A tryptophan on one of the target's helices sits at the heart of this site, beside a strand whose backbone is open for pairing. The target is imidazole glycerol phosphate synthase subunit HisH from Actinomycetes, possibly just one domain of it, and the binder is an 81-residue minibinder. All structures and outcomes here are computed, and none is measured in an experiment.

Target sequence: MIPHMGWNTVDAAPGSQLFAGLDAGTRFYFVHSYAVQKWELETPGESPIAPPLVTWATHHVPFVAAVENGPLAATQFHPEKSGDAGAVLLSNWVKGIS

Starting binder: NSEVRKEILKIVLEIFQNGPSEELIKKLAKLVKENKIARIAVGSGDFFIFILPSGSYKVLKIEEEEDAERLQKEILKVLQQ

Backbone model:
């Protein structure tokens, strides 16, 4: 895996709650040497549980930048280092907590 | 309620900025239990935190390639609950 350090955009999943209000050019801060490159969990509609939304980004190859399902959110980027965009993303996440 | 959500956000941001200390995670877990919040799971590139309404919690630190694969499996487990 080629290390990724710096600002990059993501391909927000259609219907994303995490990325609500953020446009396609929004950048987030990444610092990682490893990332999930294959989504090996069940595809949507093959399980009785609601499928997660998967947001992809690219650093030489496509990788999973975020996964979300209501009160669950995992990101490869660091919201705390991503300025106003990171603050918006975390605010969106917390609204989904019940 | 919105006051609880604000406190959750504050604690989560502190965890992201300072790292997932046991003190901060226990503080978050207590808030979840006391307010009967549905399970939450949140993380960034370095770690993933899962907290149940009971106040039980798990932290997965991402230090190697195998940890990233393990994270995918843990997410599936959370989604199946």
């Amino acid at each position: 895996m080629i290390p990724h350090m710096g600002w990059n955009t993501v391909d927000a999943a259609p219907g994303s709650q995490l990325f609500a209000g953020l446009d396609a050019g929004t950048r987030f801060y990444f610092v990682h040497s490893y990332a999930v490159q294959k989504w090996e969990l069940e595809t949507p509609g093959e399980s009785p549980i609601a499928p997660p939304l998967v947001t992809w980004a690219t650093h030489h190859v496509p990788f999973v930048a975020a996964v979300e399902n209501g009160p669950l959110a995992a990101t490869q980027f660091h919201p705390e280092k991503s300025g106003d965009a990171g603050a918006v993303l975390l605010s969106n996440w917390v609204k989904g907590i019940s | 309620n919105s006051e609880v959500r604000k406190e959750i956000l504050k604690i989560v941001l502190e965890i992201f900025q300072n790292g997932p200390s046991e003190e901060l995670i226990k503080k978050l877990a207590k808030l979840v239990k006391e307010n009967k919040i549905a399970r939450i799971a949140v993380g960034s590139g370095d770690f993933f935190i899962f907290i149940l309404p009971s106040g039980s919690y798990k932290v997965l630190k991402i230090e190697e390639e195998e940890d990233a694969e393990r994270l995918q499996k843990e997410i599936l487990k959370v989604l199946q609950q």

The binder's first helix lies against target Leu90, Trp93, Val94 and Ile97. Its first strand pairs with the target backbone from Pro71 to Thr75, and its third helix reaches target Trp39, Leu41 and Leu72. Each mutant is built on, and compared with, the best design so far, called the reference. Mutated residues always belong to the binder, and the residues they contact belong to the target.

## Mutant 1

In p.Arg5Glu/p.Ala41Ile/p.Val78Ala, the first-helix Arg5 starts out hydrogen-bonded to the backbone of Val94 and Ile97. Strand residue Ala41 pairs with Pro71 and Ala73, and third-helix Val78 grazes Leu72. Computed binding holds steady. Glu5 bonds to Ser98 instead, Ala78 has no lasting contact, and Ile41 keeps the pairing, which uses only backbone atoms.

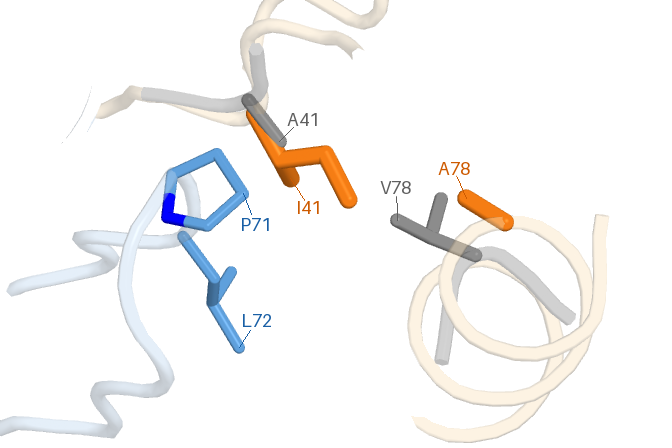
p.Ala41Ile/p.Val78Ala near target Pro71 and Leu72, with old side chains gray, new ones orange and target residues blue. Only one of the repeated predictions is pictured each time, with dashes for its possible hydrogen bonds; some don't hold up in repeat predictions, and the text doesn't count them.

## Mutant 2

p.Ile75Phe enlarges a third-helix residue that rests on Leu72. The calculation shows no preference. The ring extends to Pro52, Val67, Glu68 and Ala73, but binder Arg5 loses its bond to target Val94, which may offset the added packing.

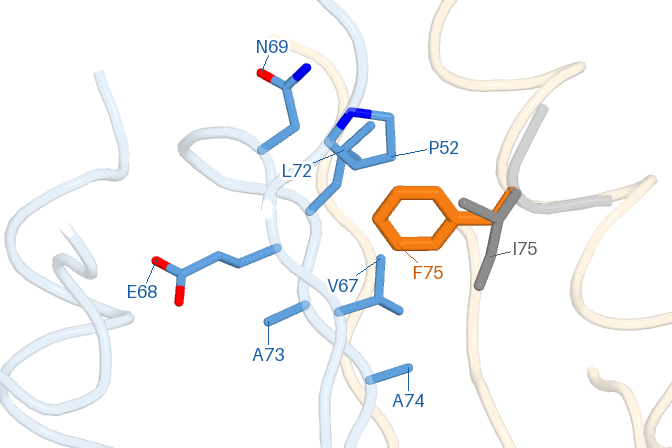
p.Ile75Phe with target Pro52, Val67, Leu72 and Ala73.

## Mutant 3

p.Arg5Val/p.Glu65Leu/p.Leu76Val replaces Arg5 and two third-helix residues: Glu65, which touches Tyr34, and Leu76, which touches Leu41. The mutant is predicted to diminish binding sharply. No reliable bound arrangement emerges, so contacts cannot explain the loss or assign it to one mutation.

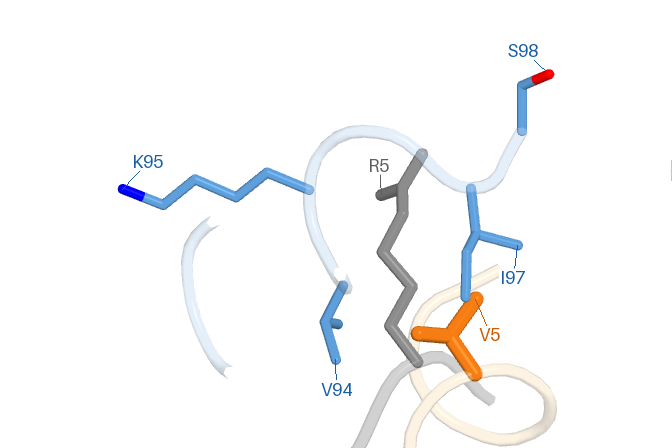
p.Arg5Val with target Val94 and Ile97.

## Mutant 4

p.Arg5Lys/p.Ala38Ser swaps the backbone-binding arginine and a loop alanine that brushes Ser98. Predicted affinity is essentially unchanged. Lys5 bonds to the backbone of Lys95 and Ile97, so either cation seems to suit this helix end. Ser38 adds hydrogen bonds to Ser98 with no evident benefit.

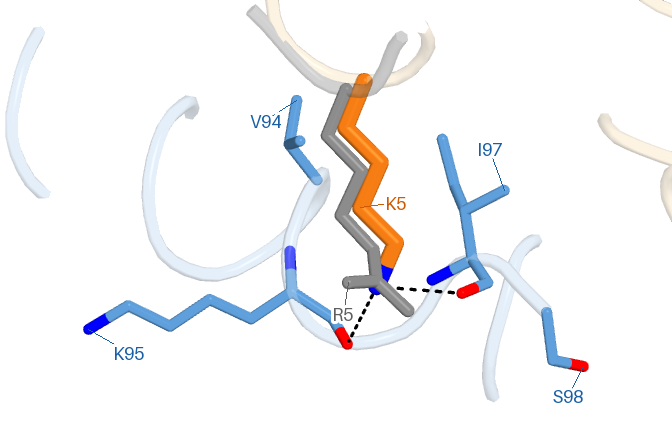
p.Arg5Lys with target Val94, Lys95 and Ile97.

## Mutant 5

p.Phe16Val/p.Ala38Lys/p.Arg39Lys shrinks a first-helix ring lying on Pro79, Glu80 and Leu90, and alters two loop residues that skim Ser98 and Pro71. It underperforms in silico. Val16 reaches only Glu80, while both lysines stay peripheral. Lost nonpolar packing is the likeliest cause, though it is not tested alone.

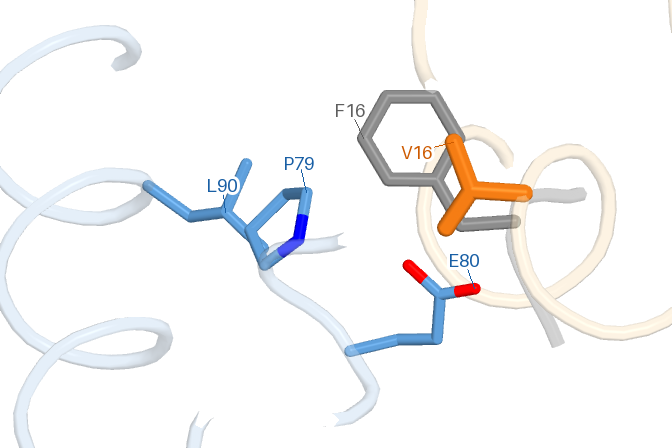
p.Phe16Val with target Pro79, Glu80 and Leu90.

## Mutant 6

p.Ser44Arg lengthens a first-strand residue that only grazes Thr75, Phe77, His78 and Pro79. Computed binding goes up, and this mutant becomes the reference. Arg44 lies against His78 and Pro79 and forms a salt bridge with Glu80. Reaching this loop apparently outweighs two lost contacts, from binder Gly43 to target Thr75 and from binder Glu65 to target Tyr34.

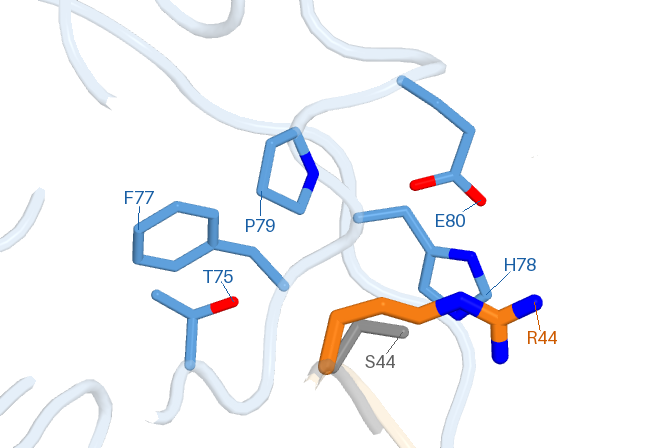
p.Ser44Arg with target His78, Pro79 and Glu80.

## Mutant 7

p.Gly45Ala/p.Lys73Val changes a loop glycine paired with the backbone of Thr75 and Gln76, and a third-helix lysine with no stable partner. The calculation rates it level with the reference. Ala45 trades the Gln76 bond for contact with His78, perhaps an even exchange, and Val73 stays off the interface.

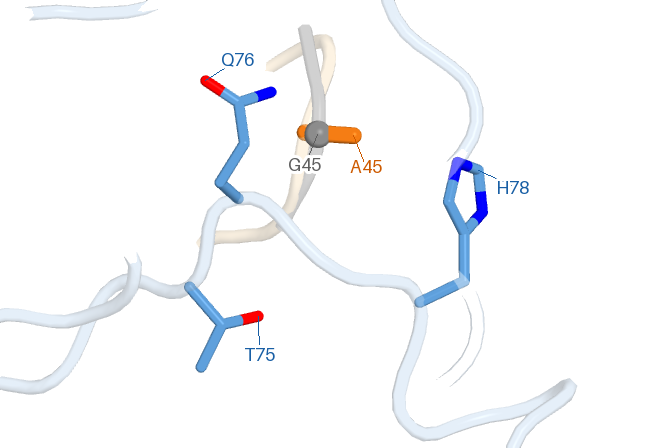
p.Gly45Ala with target Thr75, Gln76 and His78.

## Mutant 8

p.Arg5Lys/p.Val42Ile pairs the lysine swap at the Val94 and Ile97 contact with a larger strand residue where Val42 touches Trp93. No change in affinity is expected. Lys5 bonds as before, and Ile42 adds contact with Ala73. Binder Ala41 loses its pairing with target Pro71, possibly cancelling a gain.

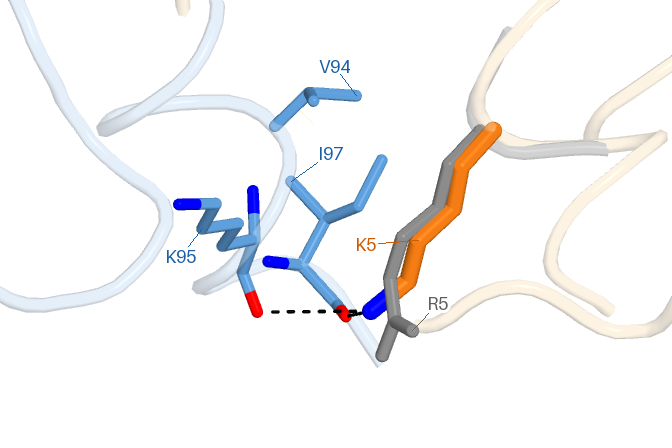
p.Arg5Lys with target Val94, Lys95 and Ile97.

## Mutant 9

p.Val42Ile/p.Ile75Phe enlarges the residues resting on Trp93 and Leu72, respectively. The pair is predicted to boost binding and is carried forward. Ile42 now spans Ala73, Leu90 and Trp93, while Phe75 covers Pro52, Val67, Glu68, Leu72 and Ala73. Neither mutation helped in its earlier setting, so the gain may need tighter packing on both sides of the paired strands.

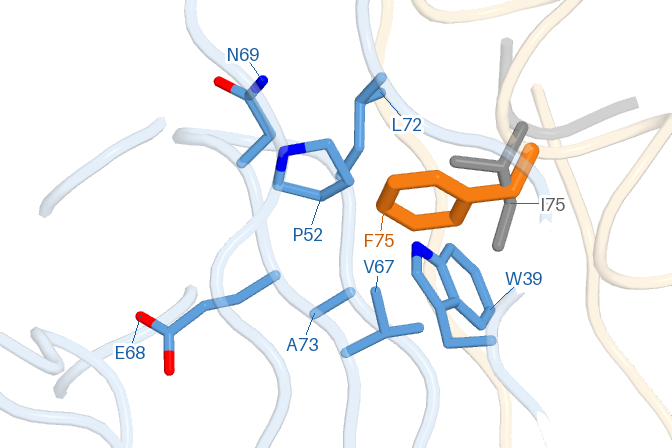
p.Ile75Phe with target Pro52, Val67, Leu72 and Ala73.

## Mutant 10

In p.Ile40Phe/p.Ala41Val/p.Gln72Ile, strand residue Ile40 initially touches Trp93 and Ile97, and Ala41 pairs with the target strand and bonds to Trp93. Third-helix Gln72 touches Val36, Trp39 and Leu41 and bonds to the backbone of Lys38 and Glu40. The calculation disfavors the mutant. Phe40 adds Pro71, but Val41 loses the Trp93 bond and Ile72 keeps only Trp39. Crowding along the strand or the lost hydrogen bonds could be responsible.

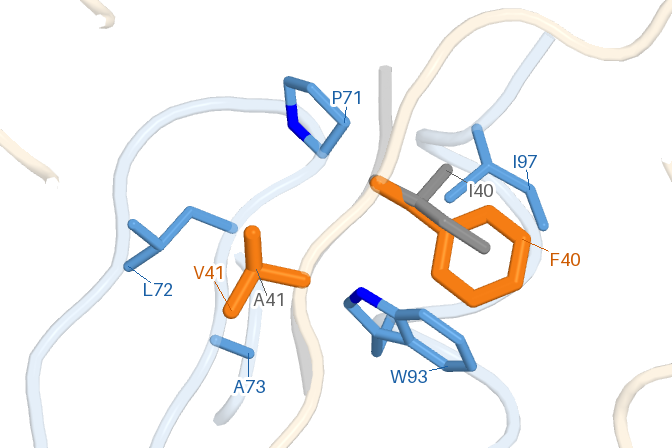
p.Ala41Val/p.Ile40Phe with target Pro71, Leu72, Trp93 and Ile97.

## Mutant 11

p.Arg5Lys alone replaces the arginine bonded to the backbone of Val94 and Ile97. It matches the reference in silico. Lys5 bonds to Lys95 and Ile97 and packs against Val94 and Ile97, supporting the idea that the two cations are interchangeable here.

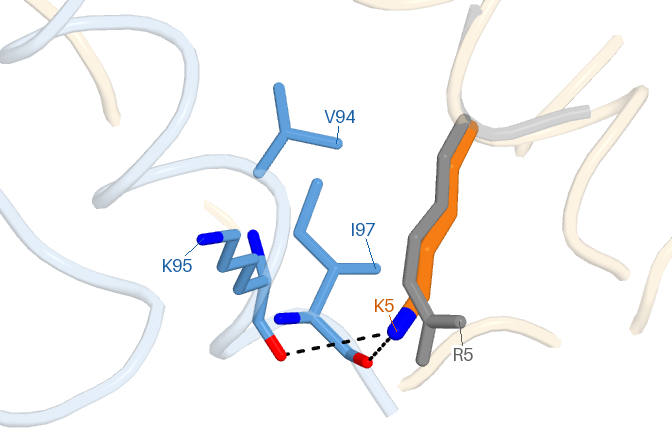
p.Arg5Lys with target Val94, Lys95 and Ile97.

## Mutant 12

p.Arg44His removes the side chain that lies on His78 and forms the salt bridge with Glu80. Computed binding stays about the same. His44 retains only the His78 contact, which suggests that covering this histidine matters more than pairing charges.

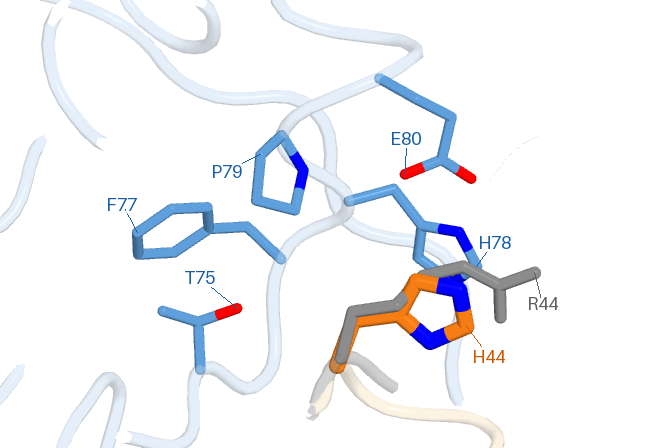
p.Arg44His with target His78 and Glu80.

## Mutant 13

p.Leu9Tyr/p.Leu13Tyr replaces two first-helix leucines that touch Leu90, with Leu9 also meeting Val94. The predicted effect is neutral. Tyr9 adds Ser91, and Tyr13 shifts to Glu80. This edge of the interface seems to have room for rings without rewarding them.

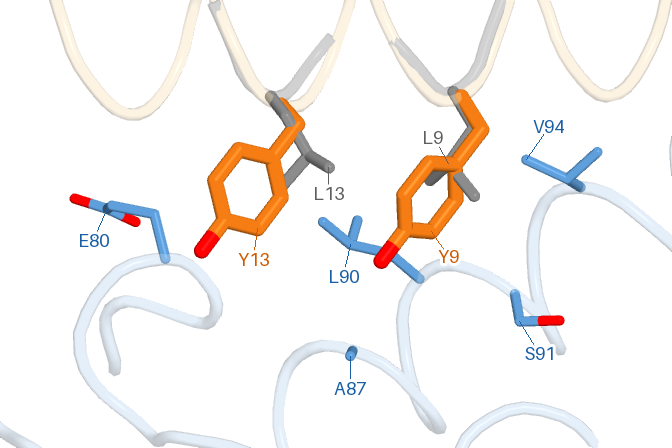
p.Leu9Tyr/p.Leu13Tyr with target Glu80, Leu90, Ser91 and Val94.

## Mutant 14

p.Arg5Lys/p.Ile42Phe/p.Arg44Glu combines the lysine swap with changes to Ile42, which spans Ala73, Leu90 and Trp93, and Arg44, the partner of Glu80. It is expected to reduce affinity greatly. Phe42 touches only Trp93, and Glu44 bonds to His78 but puts a negative charge beside Glu80. Since Lys5 is neutral alone, charge repulsion, a poorly fitting ring or both are the probable causes.

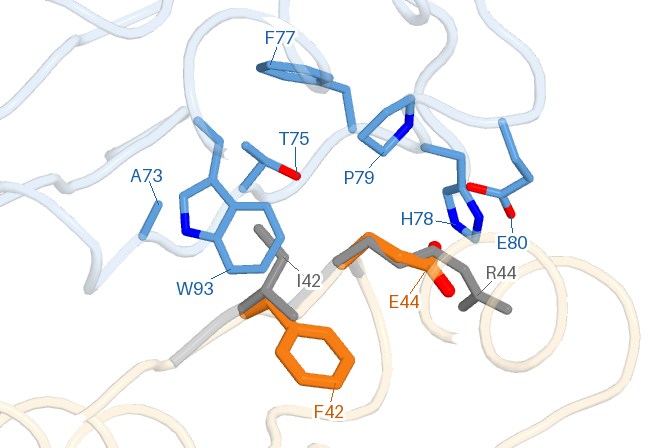
p.Arg44Glu/p.Ile42Phe with target Ala73, His78, Glu80 and Trp93.

## Mutant 15

p.Arg5Lys/p.Gln17Lys/p.Ala68His again swaps Arg5, along with first-helix Gln17, which touches Glu80, and third-helix Ala68, which skims Val36. Computed binding scarcely moves. Lys17 meets Glu80 without a salt bridge, and His68 settles on Ala35 and Val36, apparently adding too little to register.

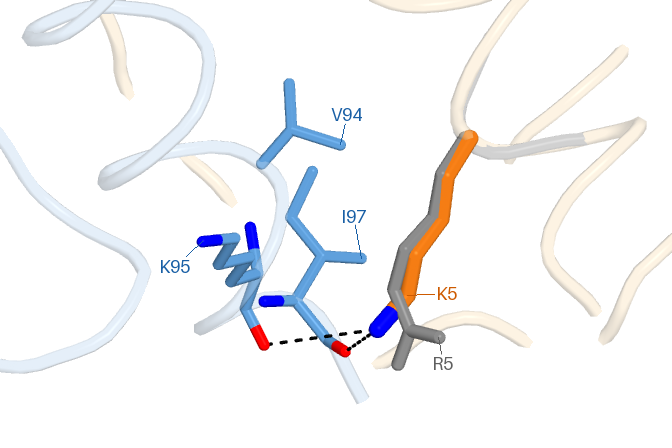
p.Arg5Lys with target Val94, Lys95 and Ile97.

## Mutant 16

p.Arg5Val/p.Ala41Phe/p.Leu76Glu alters the backbone-binding arginine, the strand-pairing alanine and the leucine resting on Leu41. The calculation strongly disfavors it. Val5 cannot form side-chain hydrogen bonds, Phe41 loses the bonds to Pro71 and Trp93, and Glu76 gives up Leu41 while approaching the like-charged Glu42. Any of the three could contribute.

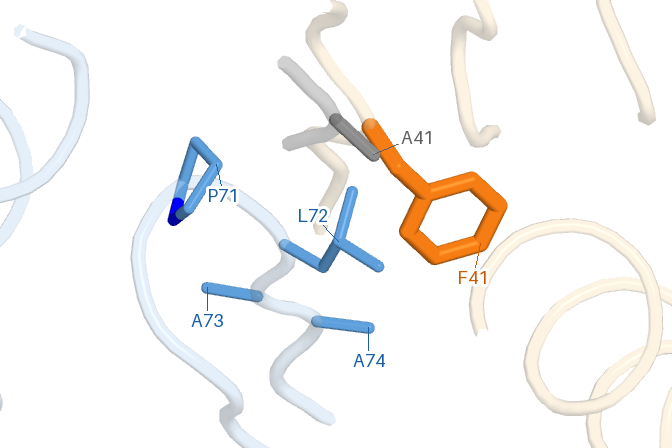
p.Ala41Phe with target Pro71, Leu72, Ala73 and Ala74.

## Mutant 17

p.Arg44Gln/p.Ala68Tyr/p.Gln80Leu changes the arginine at His78 and Glu80, the alanine near Val36, and a glutamine near the binder's C-terminus that touches Ile49. It outperforms the reference in silico and replaces it. Gln44 hydrogen-bonds to His78 and Glu80, and Leu80 meets Pro44. Tyr68 lies across Tyr34, Ala35 and Val36, bonding to the Tyr34 backbone and to Gln76. Its mix of packing and polar contacts is a plausible source of the gain, but no mutant isolates it.

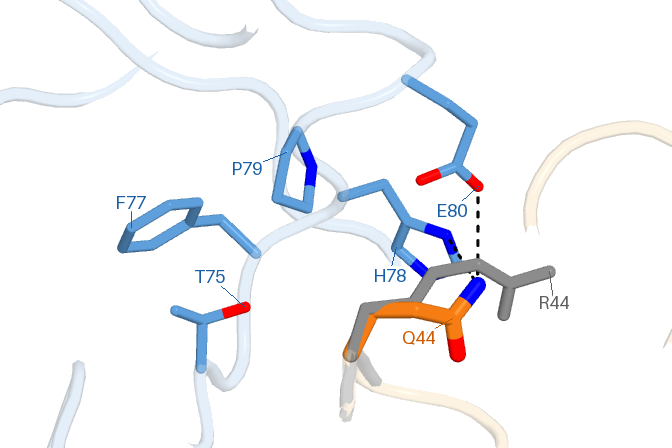
p.Arg44Gln with target His78 and Glu80.

## Mutant 18

p.Ile8Trp enlarges a first-helix residue packed against Trp93 and Ile97. Computed binding goes down steeply. Trp8 adds Val94, but binder Arg5 loses both backbone bonds and binder Leu9 loses target Val94. The bulky indole probably pushes the helix out of position.

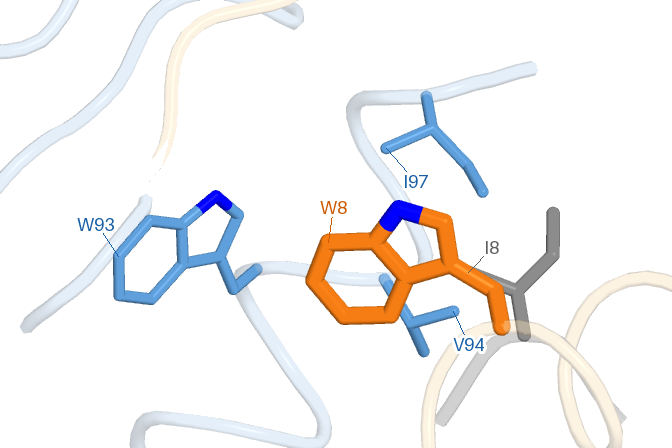
p.Ile8Trp with target Trp93, Val94 and Ile97.

## Mutant 19

p.Gln72Met replaces the glutamine that touches Trp39 and bonds to the backbone of Lys38 and Glu40. Affinity is expected to stay similar, so the reference stands. Met72 packs against Val36 and Trp39, apparently making up for the missing hydrogen bonds.

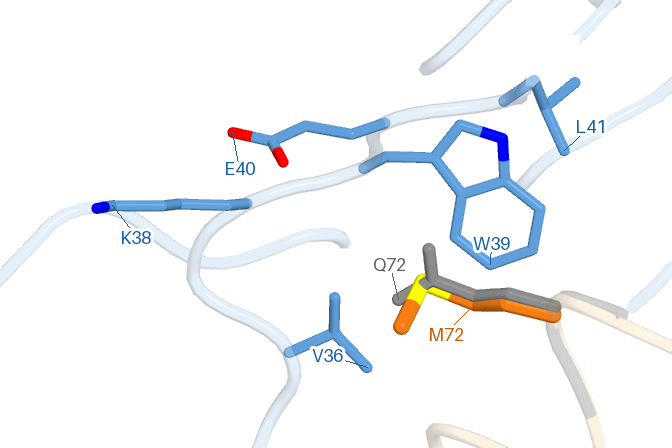
p.Gln72Met with target Val36, Lys38, Trp39 and Glu40.

## Final design

The best design is mutant 17, which carries p.Val42Ile/p.Ser44Gln/p.Ala68Tyr/p.Ile75Phe/p.Gln80Leu relative to the start. It is predicted to bind far better than the starting binder, and its interface is modelled with confidence.

Final binder: NSEVRKEILKIVLEIFQNGPSEELIKKLAKLVKENKIARIAIGQGDFFIFILPSGSYKVLKIEEEEDYERLQKEFLKVLLQ

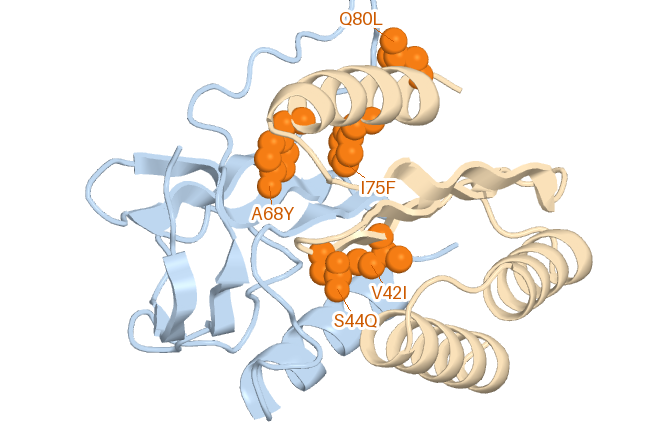
The final complex, with the target pale blue, the binder pale orange and the side chains that differ from the start as orange spheres.

## What the target wants

The predictions favor a binder strand, positions 41 to 45, paired with the target backbone from Pro71 to Gln76 and flanked by close nonpolar packing. On one side, binder Ile8, Ile40 and Ile42 fit around target Trp93, and binder Phe16 covers target Pro79 and Leu90. On the other, binder Phe75 and Leu79 cover target Pro52 and Leu72, and binder Leu76 rests on target Leu41.

Toward the edges, the calculation favors a neutral polar or positive side chain at binder position 44 that reaches target His78, with no salt bridge required. The best design also lays binder Tyr68 along target Tyr34 to Val36. Arginine or lysine serves at binder position 5, and glutamine or methionine at 72.

The clearest thing to avoid is tryptophan at binder position 8. Other warnings come only from combined mutations: phenylalanine at 40 to 42, valine at 5 or 16, loss of leucine at 76, and glutamate at 44 or 76, where it faces target Glu80 or Glu42.